# Substitutions in a minibinder against a Dictyobacter N-acetyltransferase domain-containing protein

The surface covered by the binder comprised a helical patch with exposed aromatic side chains, an acidic strand, and loops bearing polar and aromatic groups. It belonged to an N-acetyltransferase domain-containing protein from Dictyobacter. Structures and binding effects were all computed, and no binder was made or assayed.

Target sequence, possibly one domain of the protein: MPDLIFSPLDAEEYSRYQDWFHDPELSRRINYPDTVWFNYITTSPHVYTWMIYADVGPLGVIQFEKDHGRACFSIAVNPRLRGQGYGKLMMRAFLNRPEVQEVACLHAGVEYDNQPSMRCLQAVGFTMLNPVPDEHGFIEFIYTANAAPPGASQTEAYTA

Starting 65-residue minibinder: MKTYVIYRRPSTGKRFAEEVDENGELYINYKLSQLYIQYLLDNVPKVPLDESDDDDVEVLATVQF

The two are predicted to dock like this:
């Protein structure tokens, strides 16, 4: 198990994260983290934003937002480390966090032309809700964090 | 300076934003979460609304920052 460190995104990490947005692919997929966004993530109690570190340095940023039993997130892989399996690694660690375990399900929208992200989500247990992109080109994925394995289905029936 | 025009689609109740790009063109930004859009509505100064299109959308606010 690689040791990943989830560091809350403070001013130092924020400046580092902004620098990644010289990368055209990241900028196309994720909104630029301007100061209004930074105030949002630092003052909103249901928003968790981490820069995630490994031995090789910063792997990426995950922003996780809880809305009373449902949640959504975004993930940005460090552009210098793209295509090396770090997205999958971060996602597995993220899904094991206590903050994530509290919610019934996670939602993610992925643009229809972002096949690497779709493969990453499916590899860690997300399922596609509808294979047809919505009117804006997004395919919705869902992960049921509290879904029990077959032998524990009675526990999940209780959570309703 | 960034400008969003924030809309609500009555059929779904979902909110979205159009961003004015560097060329003055409107671009819908579907990557904003509902919580973040609510944060903008609650915490960012609004430019006065004058008129809206009533077809498929309801204009909620214009914000600049």
């Amino acid at each position: 198990m690689p040791d990943l460190i989830f560091s809350p995104l403070d001013a130092e990490e924020y400046s580092r994260y902004q620098d990644w947005f010289h990368d055209p692919e990241l900028s196309r997929r994720i909104n630029y983290p301007d100061t209004v966004w930074f105030n949002y993530i630092t003052t909103s109690p249901h928003v968790y934003t981490w820069m995630i570190y490994a031995d090789v340095g910063p792997l990426g940023v995950i922003q996780f937002e809880k809305d009373h039993g449902r949640a959504c997130f975004s993930i940005a892989v460090n552009p210098r480390l793209r295509g090396q399996g770090y997205g999958k690694l971060m996602m597995r660690a993220f899904l094991n966090r206590p903050e994530v375990q509290e919610v019934a399900c996670l939602h993610a929208g992925v643009e229809y032309d972002n096949q690497p992200s779709m493969r990453c989500l499916q590899a860690v247990g997300f399922t596609m809700l509808n294979p047809v992109p919505d009117e804006h080109g997004f395919i919705e994925f869902i992960y049921t964090a509290n879904a029990a394995p077959p032998g524990a289905s009675q526990t999940e029936a209780y959570t309703a | 300076m960034k400008t969003y025009v924030i809309y609500r689609r009555p059929s779904t109740g979902k909110r979205f934003a159009e961003e004015v790009d560097e060329n003055g063109e409107l671009y819908i930004n579907y990557k904003l979460s509902q919580l973040y859009i609510q944060y903008l509505l609650d915490n960012v100064p609004k430019v006065p609304l004058d008129e809206s299109d009533d077809d498929d959308v309801e204009v909620l606010a214009t914000v600049q920052f």

Each mutant was made from, and compared with, the working design, meaning the best design up to that point. Substitutions always refer to the binder.

## K31R, S33R and F65M

For the K31R/S33R/F65M mutant, predicted affinity fell sharply. Binder Lys31 had hydrogen-bonded to the backbone of target Arg28 and rested against target Arg29, Ser33 had hydrogen-bonded to target Glu65, and Phe65 had covered target Val36. No reliable complex emerged. Although arginine complements glutamate in charge, it may have been too long to replace serine.

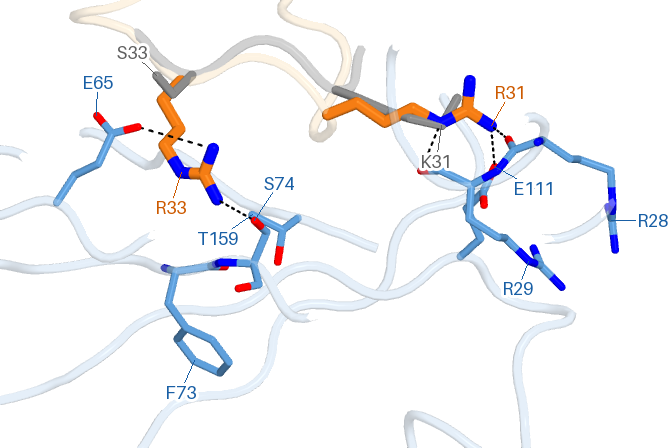
K31R and S33R, with old side chains in gray, new ones in orange, and target residues, including Arg28, Arg29 and Glu65, in blue. Only one of the repeated predictions is pictured each time, with dashes for its possible hydrogen bonds; a bond that most other predictions lack is treated as absent in the text.

## K2R, K31F and Y36I

The K2R/K31F/Y36I mutant was predicted to bind far worse and could not be placed with confidence. Arginine could in principle have kept the salt bridge from binder Lys2 to target Asp34. Likelier liabilities were the loss of the Lys31 amine and of the Tyr36 ring, which had lain against target Trp37 and Tyr40.

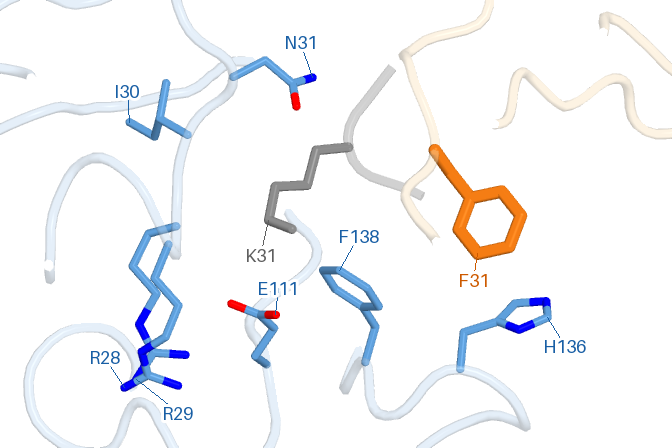
K31F overlaid on the earlier pose, near target Arg28, Arg29 and Asn31.

## N29H and L40F

N29H with L40F left the modelled hold on the target much looser. Binder Asn29 had hydrogen-bonded to target Asn31, whereas Leu40 only grazed target Val36. Both replacements introduced rings that may have fitted poorly, but the mutant's placement was too uncertain to tell.

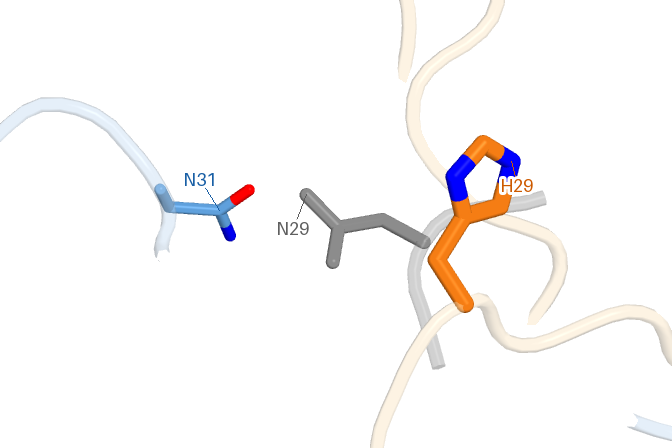
N29H beside target Asn31.

## Y36M and Y39M

When Y36M and Y39M were examined, predicted binding was greatly diminished, with no dependable binding mode. Both tyrosines had projected from the binder's helix onto target Tyr40, and Tyr36 also met target Trp37. Methionine is hydrophobic but flexible, and probably could not reproduce this packing between flat rings.

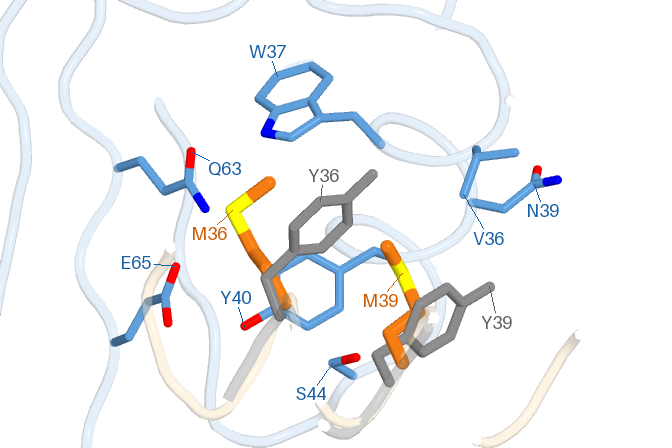
Y36M and Y39M overlaid on the earlier pose, near target Trp37 and Tyr40.

## N29F and L32E

With N29F and L32E, computed affinity rose relative to the starting sequence, and this mutant became the working design. Binder position 29 exchanged its hydrogen bond to target Asn31 for packing against target His136 and Phe138. Glu32 hydrogen-bonded to target Asn31, which leucine had scarcely reached.

Binder Tyr30 gave up target His136 and Phe138 and lay against target Ile30 and Asn31. In the binder's first strand, Tyr4 and Tyr7 gained hydrogen bonds to target Asn31 and His136, respectively, and Arg9 added packing against target Glu135. The substitutions plausibly cooperated, matching ring with rings and carboxylate with amide, but neither was isolated.

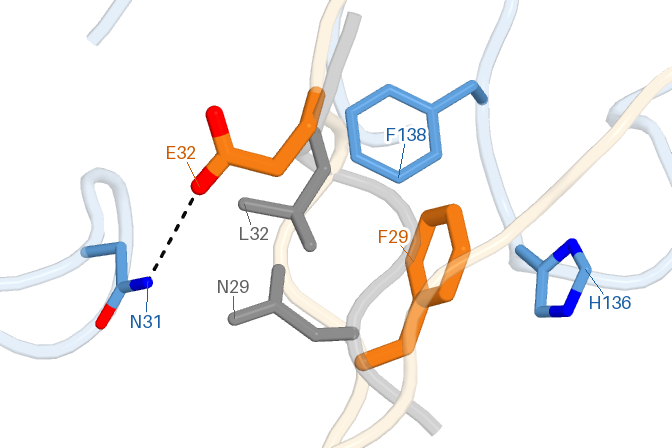
N29F and L32E with target Asn31, His136 and Phe138.

## L35I and Y36F

The L35I/Y36F mutant was expected to bind worse. Binder Ile35 retained contact with target Asp67 and added target Tyr40. Phe36 still leaned on that tyrosine, but lost a backbone hydrogen bond to it and the contact with target Trp37. The hydrogen bonds from binder Tyr4 and Tyr7 also disappeared, suggesting that conservative changes in the helix could disturb distant contacts.

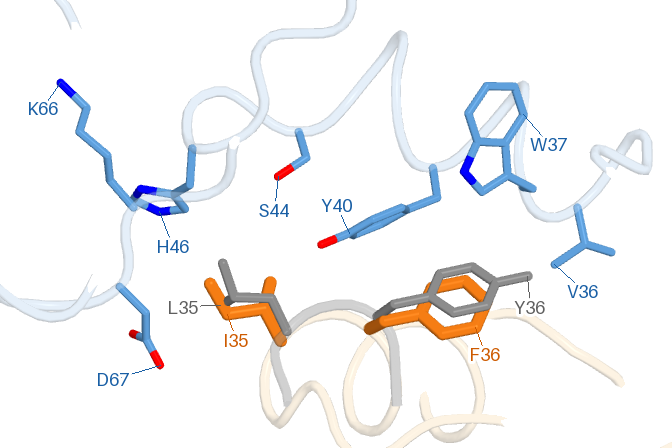
L35I and Y36F with target Trp37, Tyr40 and Asp67.

## Y30L, Q34H and L35E

Y30L, Q34H and L35E made the predicted hold far looser and left the binder's position unresolved. Binder Tyr30 had packed against target Ile30 and Asn31, while Gln34 only skimmed target Glu156. Leu35 had adjoined target Asp67, so a glutamate there may have brought like charges together.

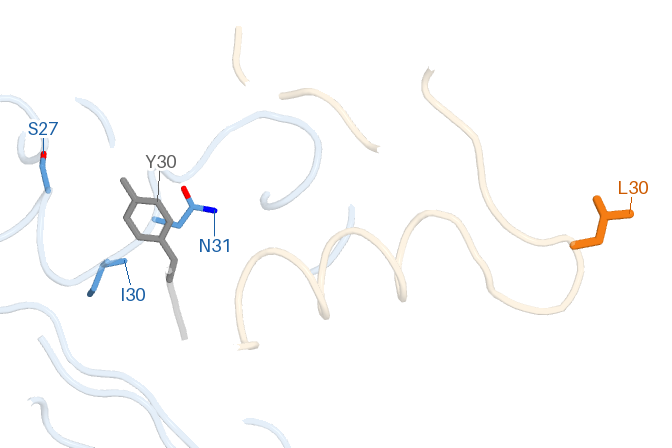
Y30L overlaid on the earlier pose, near target Ser27, Ile30 and Asn31.

## F29A, L35F and Y39Q

F29A, L35F and Y39Q were examined together, and computed binding was severely diminished. No trustworthy complex showed how binder Phe35 would meet target Asp67. The other substitutions stripped rings from separate patches, Phe29 from target His136 and Phe138 and Tyr39 from target Tyr40, which could account for the decline.

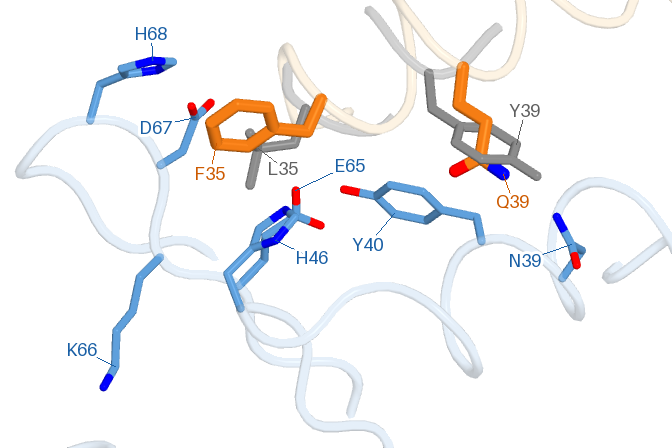
L35F and Y39Q with target Tyr40, His46 and Asp67.

## Y7N, R9K and Q34F

For the Y7N/R9K/Q34F mutant, predicted affinity dropped steeply, and its contacts could not be assigned. Binder Tyr7 had hydrogen-bonded to target His136, and Arg9 had formed a salt bridge with target Glu135. Their shorter replacements may have lacked the necessary reach, while Phe34 put a nonpolar ring where glutamine had brushed target Glu156.

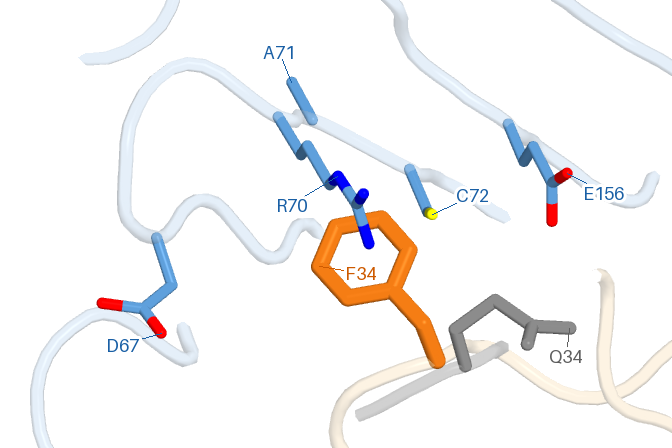
Q34F with target Asp67, Cys72 and Glu156.

## K31L and F65L

The K31L/F65L mutant bound worse in the prediction. Binder Lys31, which now lay against target Phe138 and Tyr158, gave way to a leucine that merely grazed target Asn31. Leu65 kept the contact with target Val36 but not that with target Asp34. Binder Phe29 and Tyr7 both lost target His136. New packing, by Tyr27 on that histidine and by Phe29 on target Arg28 and Ile30, apparently did not compensate.

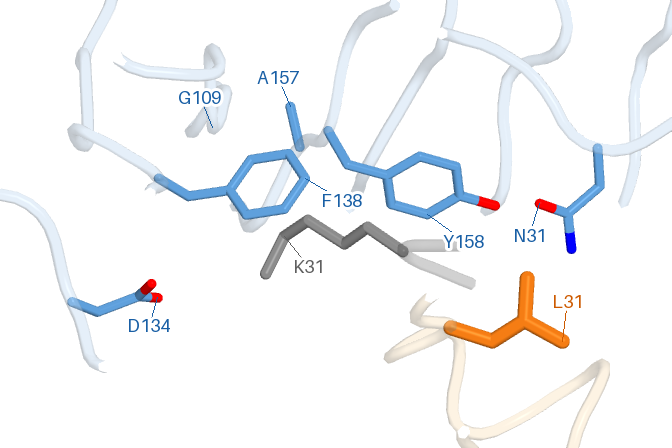
K31L with target Asn31, Phe138 and Tyr158.

## Y4I and Y39A

Y4I with Y39A left the computed hold much looser, without a credible docking arrangement. Isoleucine lacked the hydroxyl of binder Tyr4, a hydrogen-bond partner of target Asn31, and alanine offered little of the surface that Tyr39 had presented to target Tyr40. Either loss could have been responsible.

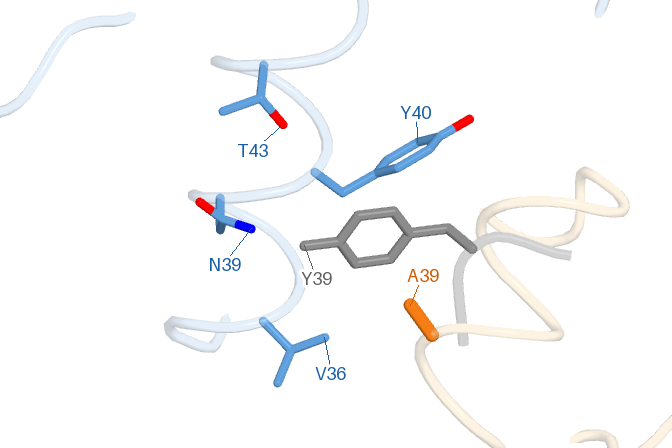
Y39A with target Val36, Asn39, Tyr40 and Thr43.

## F29D and V44P

When F29D and V44P were introduced, predicted binding was greatly reduced, and the complex was poorly defined. Aspartate put a small charged group where binder Phe29 had covered target His136 and Phe138, probably a poor match for those rings. Binder Val44 had hardly contacted target Val36, although proline might have distorted its loop.

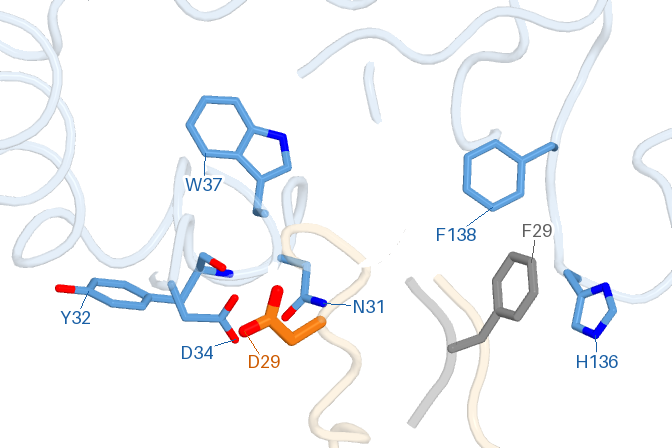
F29D overlaid on the earlier pose, near target Asn31, His136 and Phe138.

## K2L, F29S and Y30W

Modelled affinity fell sharply for the K2L/F29S/Y30W mutant, which had no reliable orientation. Binder Lys2 had been making only glancing contact with target Asn31 and Tyr32. Serine removed the Phe29 ring, and tryptophan may have been too bulky for the Tyr30 site beside target Ile30 and Asn31.

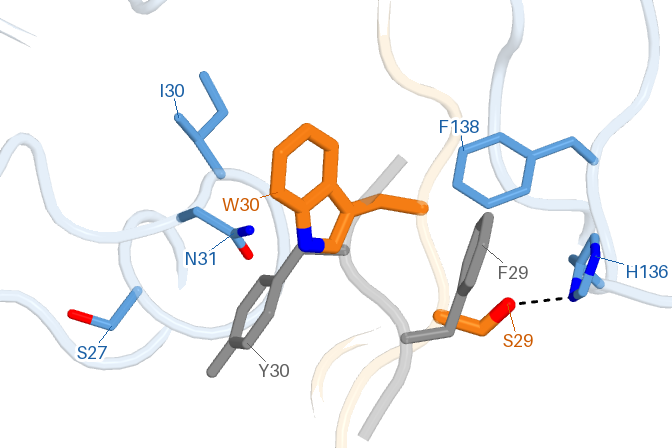
F29S and Y30W with target Ile30, Asn31, His136 and Phe138.

## Y27K and L35Y

The Y27K/L35Y mutant was predicted to bind better and became the working design. Binder Tyr35 preserved the packing against target Asp67, added a hydrogen bond to it and reached target His46, although Tyr36 lost its backbone hydrogen bond to target Tyr40. Binder position 27 had no persistent contact before or after. Tyr35, offering both a ring and a donor for the carboxylate, was thus the likelier contributor, but was not tested alone.

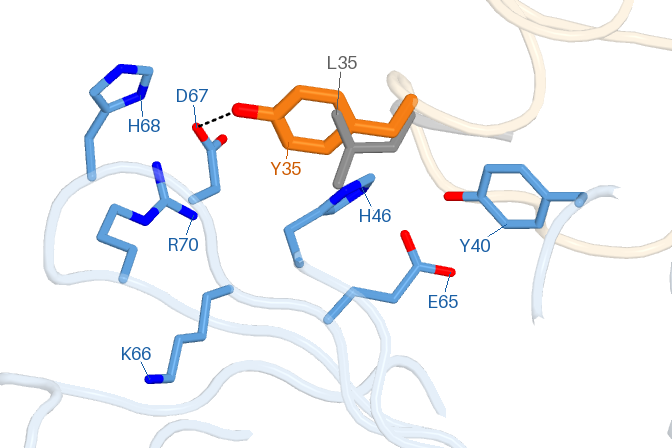
L35Y with target Tyr40, His46 and Asp67.

## P10K, R15M and L49Y

P10K, R15M and L49Y left the predicted hold tighter and were carried forward. Binder positions 10 and 49 lay in loops and position 15 in the second strand, and none engaged the target consistently in either form. Binder Arg9 lost its packing against target Glu135 but kept the salt bridge. The contacts did not explain the gain.

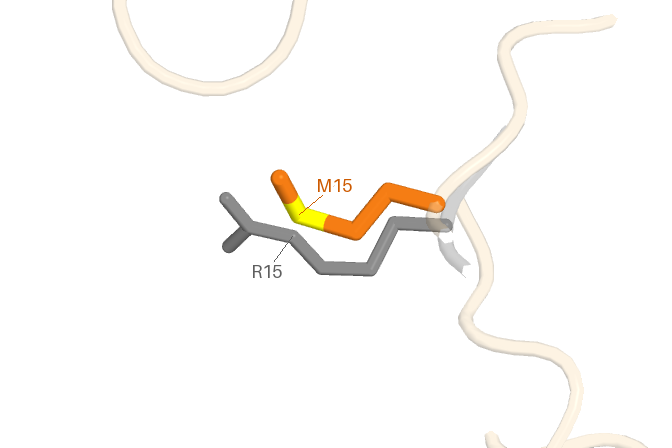
R15M, with no target residue near enough to be drawn.

## Y30F and K31F

Y30F and K31F were examined as a pair, and modelled binding was strongly diminished. Binder Tyr30 had hydrogen-bonded to the backbone of target Ser27, and Lys31 had formed a salt bridge with target Asp134. In the mutant the binder shifted: Phe30 took over target His136 and Phe138, while Phe29 moved to target Arg28, Ile30 and Asn31. Phe31 also settled against target Asn31, to which Glu32 lost its hydrogen bond. The hydroxyl and amine may have helped keep this loop in register.

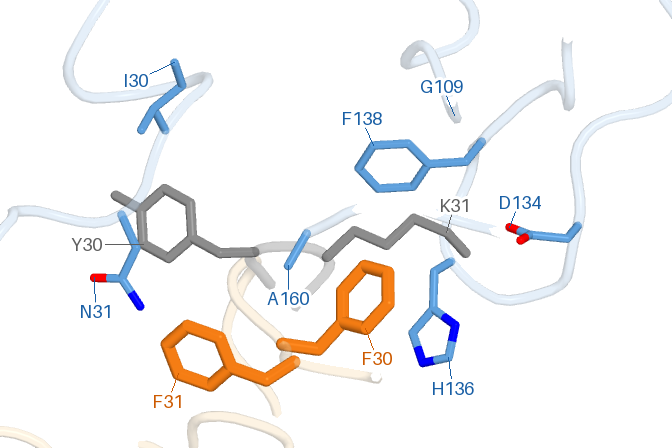
Y30F and K31F with target Asn31, Asp134, His136 and Phe138.

## Y36F and L40S

For the Y36F/L40S mutant, predicted affinity fell far below that of the working design, and no convincing complex was obtained. Binder Tyr36 had packed against target Trp37 and Tyr40, while Leu40 lay at the edge of target Val36. Both mutants containing Y36F fared poorly, hinting that the hydroxyl mattered, although serine could also have destabilized the binder's helix.

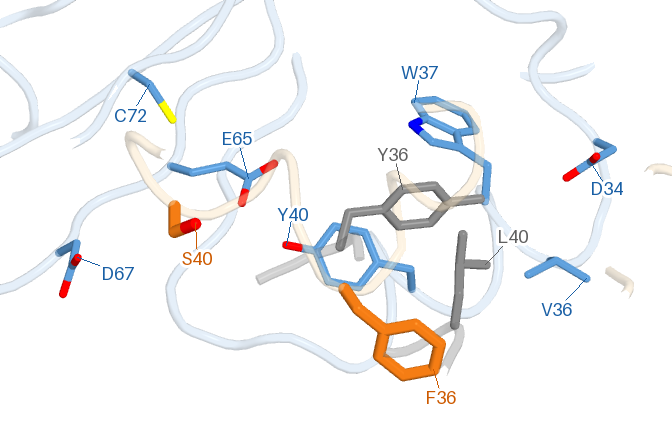
Y36F and L40S overlaid on the earlier pose, near target Val36, Trp37 and Tyr40.

## Retained substitutions and target preferences

The best design combined P10K, R15M, Y27K, N29F, L32E, L35Y and L49Y. It was predicted to bind far better than the starting sequence, through a confidently modelled interface.

Final sequence: MKTYVIYRRKSTGKMFAEEVDENGELKIFYKESQYYIQYLLDNVPKVPYDESDDDDVEVLATVQF

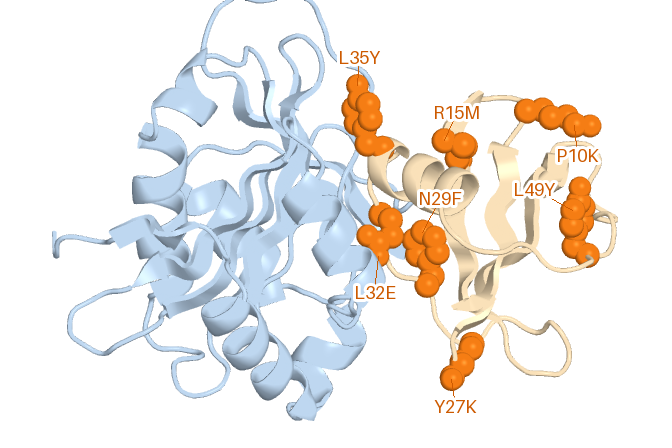
The whole final complex, with the target in pale blue, the binder in pale orange, and side chains differing from the start as orange spheres.

Because substitutions were always made in groups, preferences at single positions remained inferences. In the binder's central loop, the predictions favored an aromatic ring at position 29 against target His136 and Phe138, followed by side chains capable of polar contacts: Tyr30 for the backbone of target Ser27, Lys31 for target Asp134, Glu32 for target Asn31 and a small Ser33 for target Glu65.

In the helix they favored tyrosines, at position 35 to hydrogen-bond with target Asp67 and at 36 and 39 to cover the patch formed by target Trp37 and Tyr40. Around this core, binder Lys2 and Arg9 paired with target Asp34 and Glu135, Tyr4 bonded to target Asn31, and Phe65 covered target Asp34 and Val36. Binder Tyr7, Phe16 and Glu18 gathered around target His136.

The predictions argued against small or acidic residues at binder position 29, nonaromatic residues at 36 and 39, a carboxylate facing target Asp67, and purely hydrophobic replacements for binder Tyr30, Lys31 or Tyr36.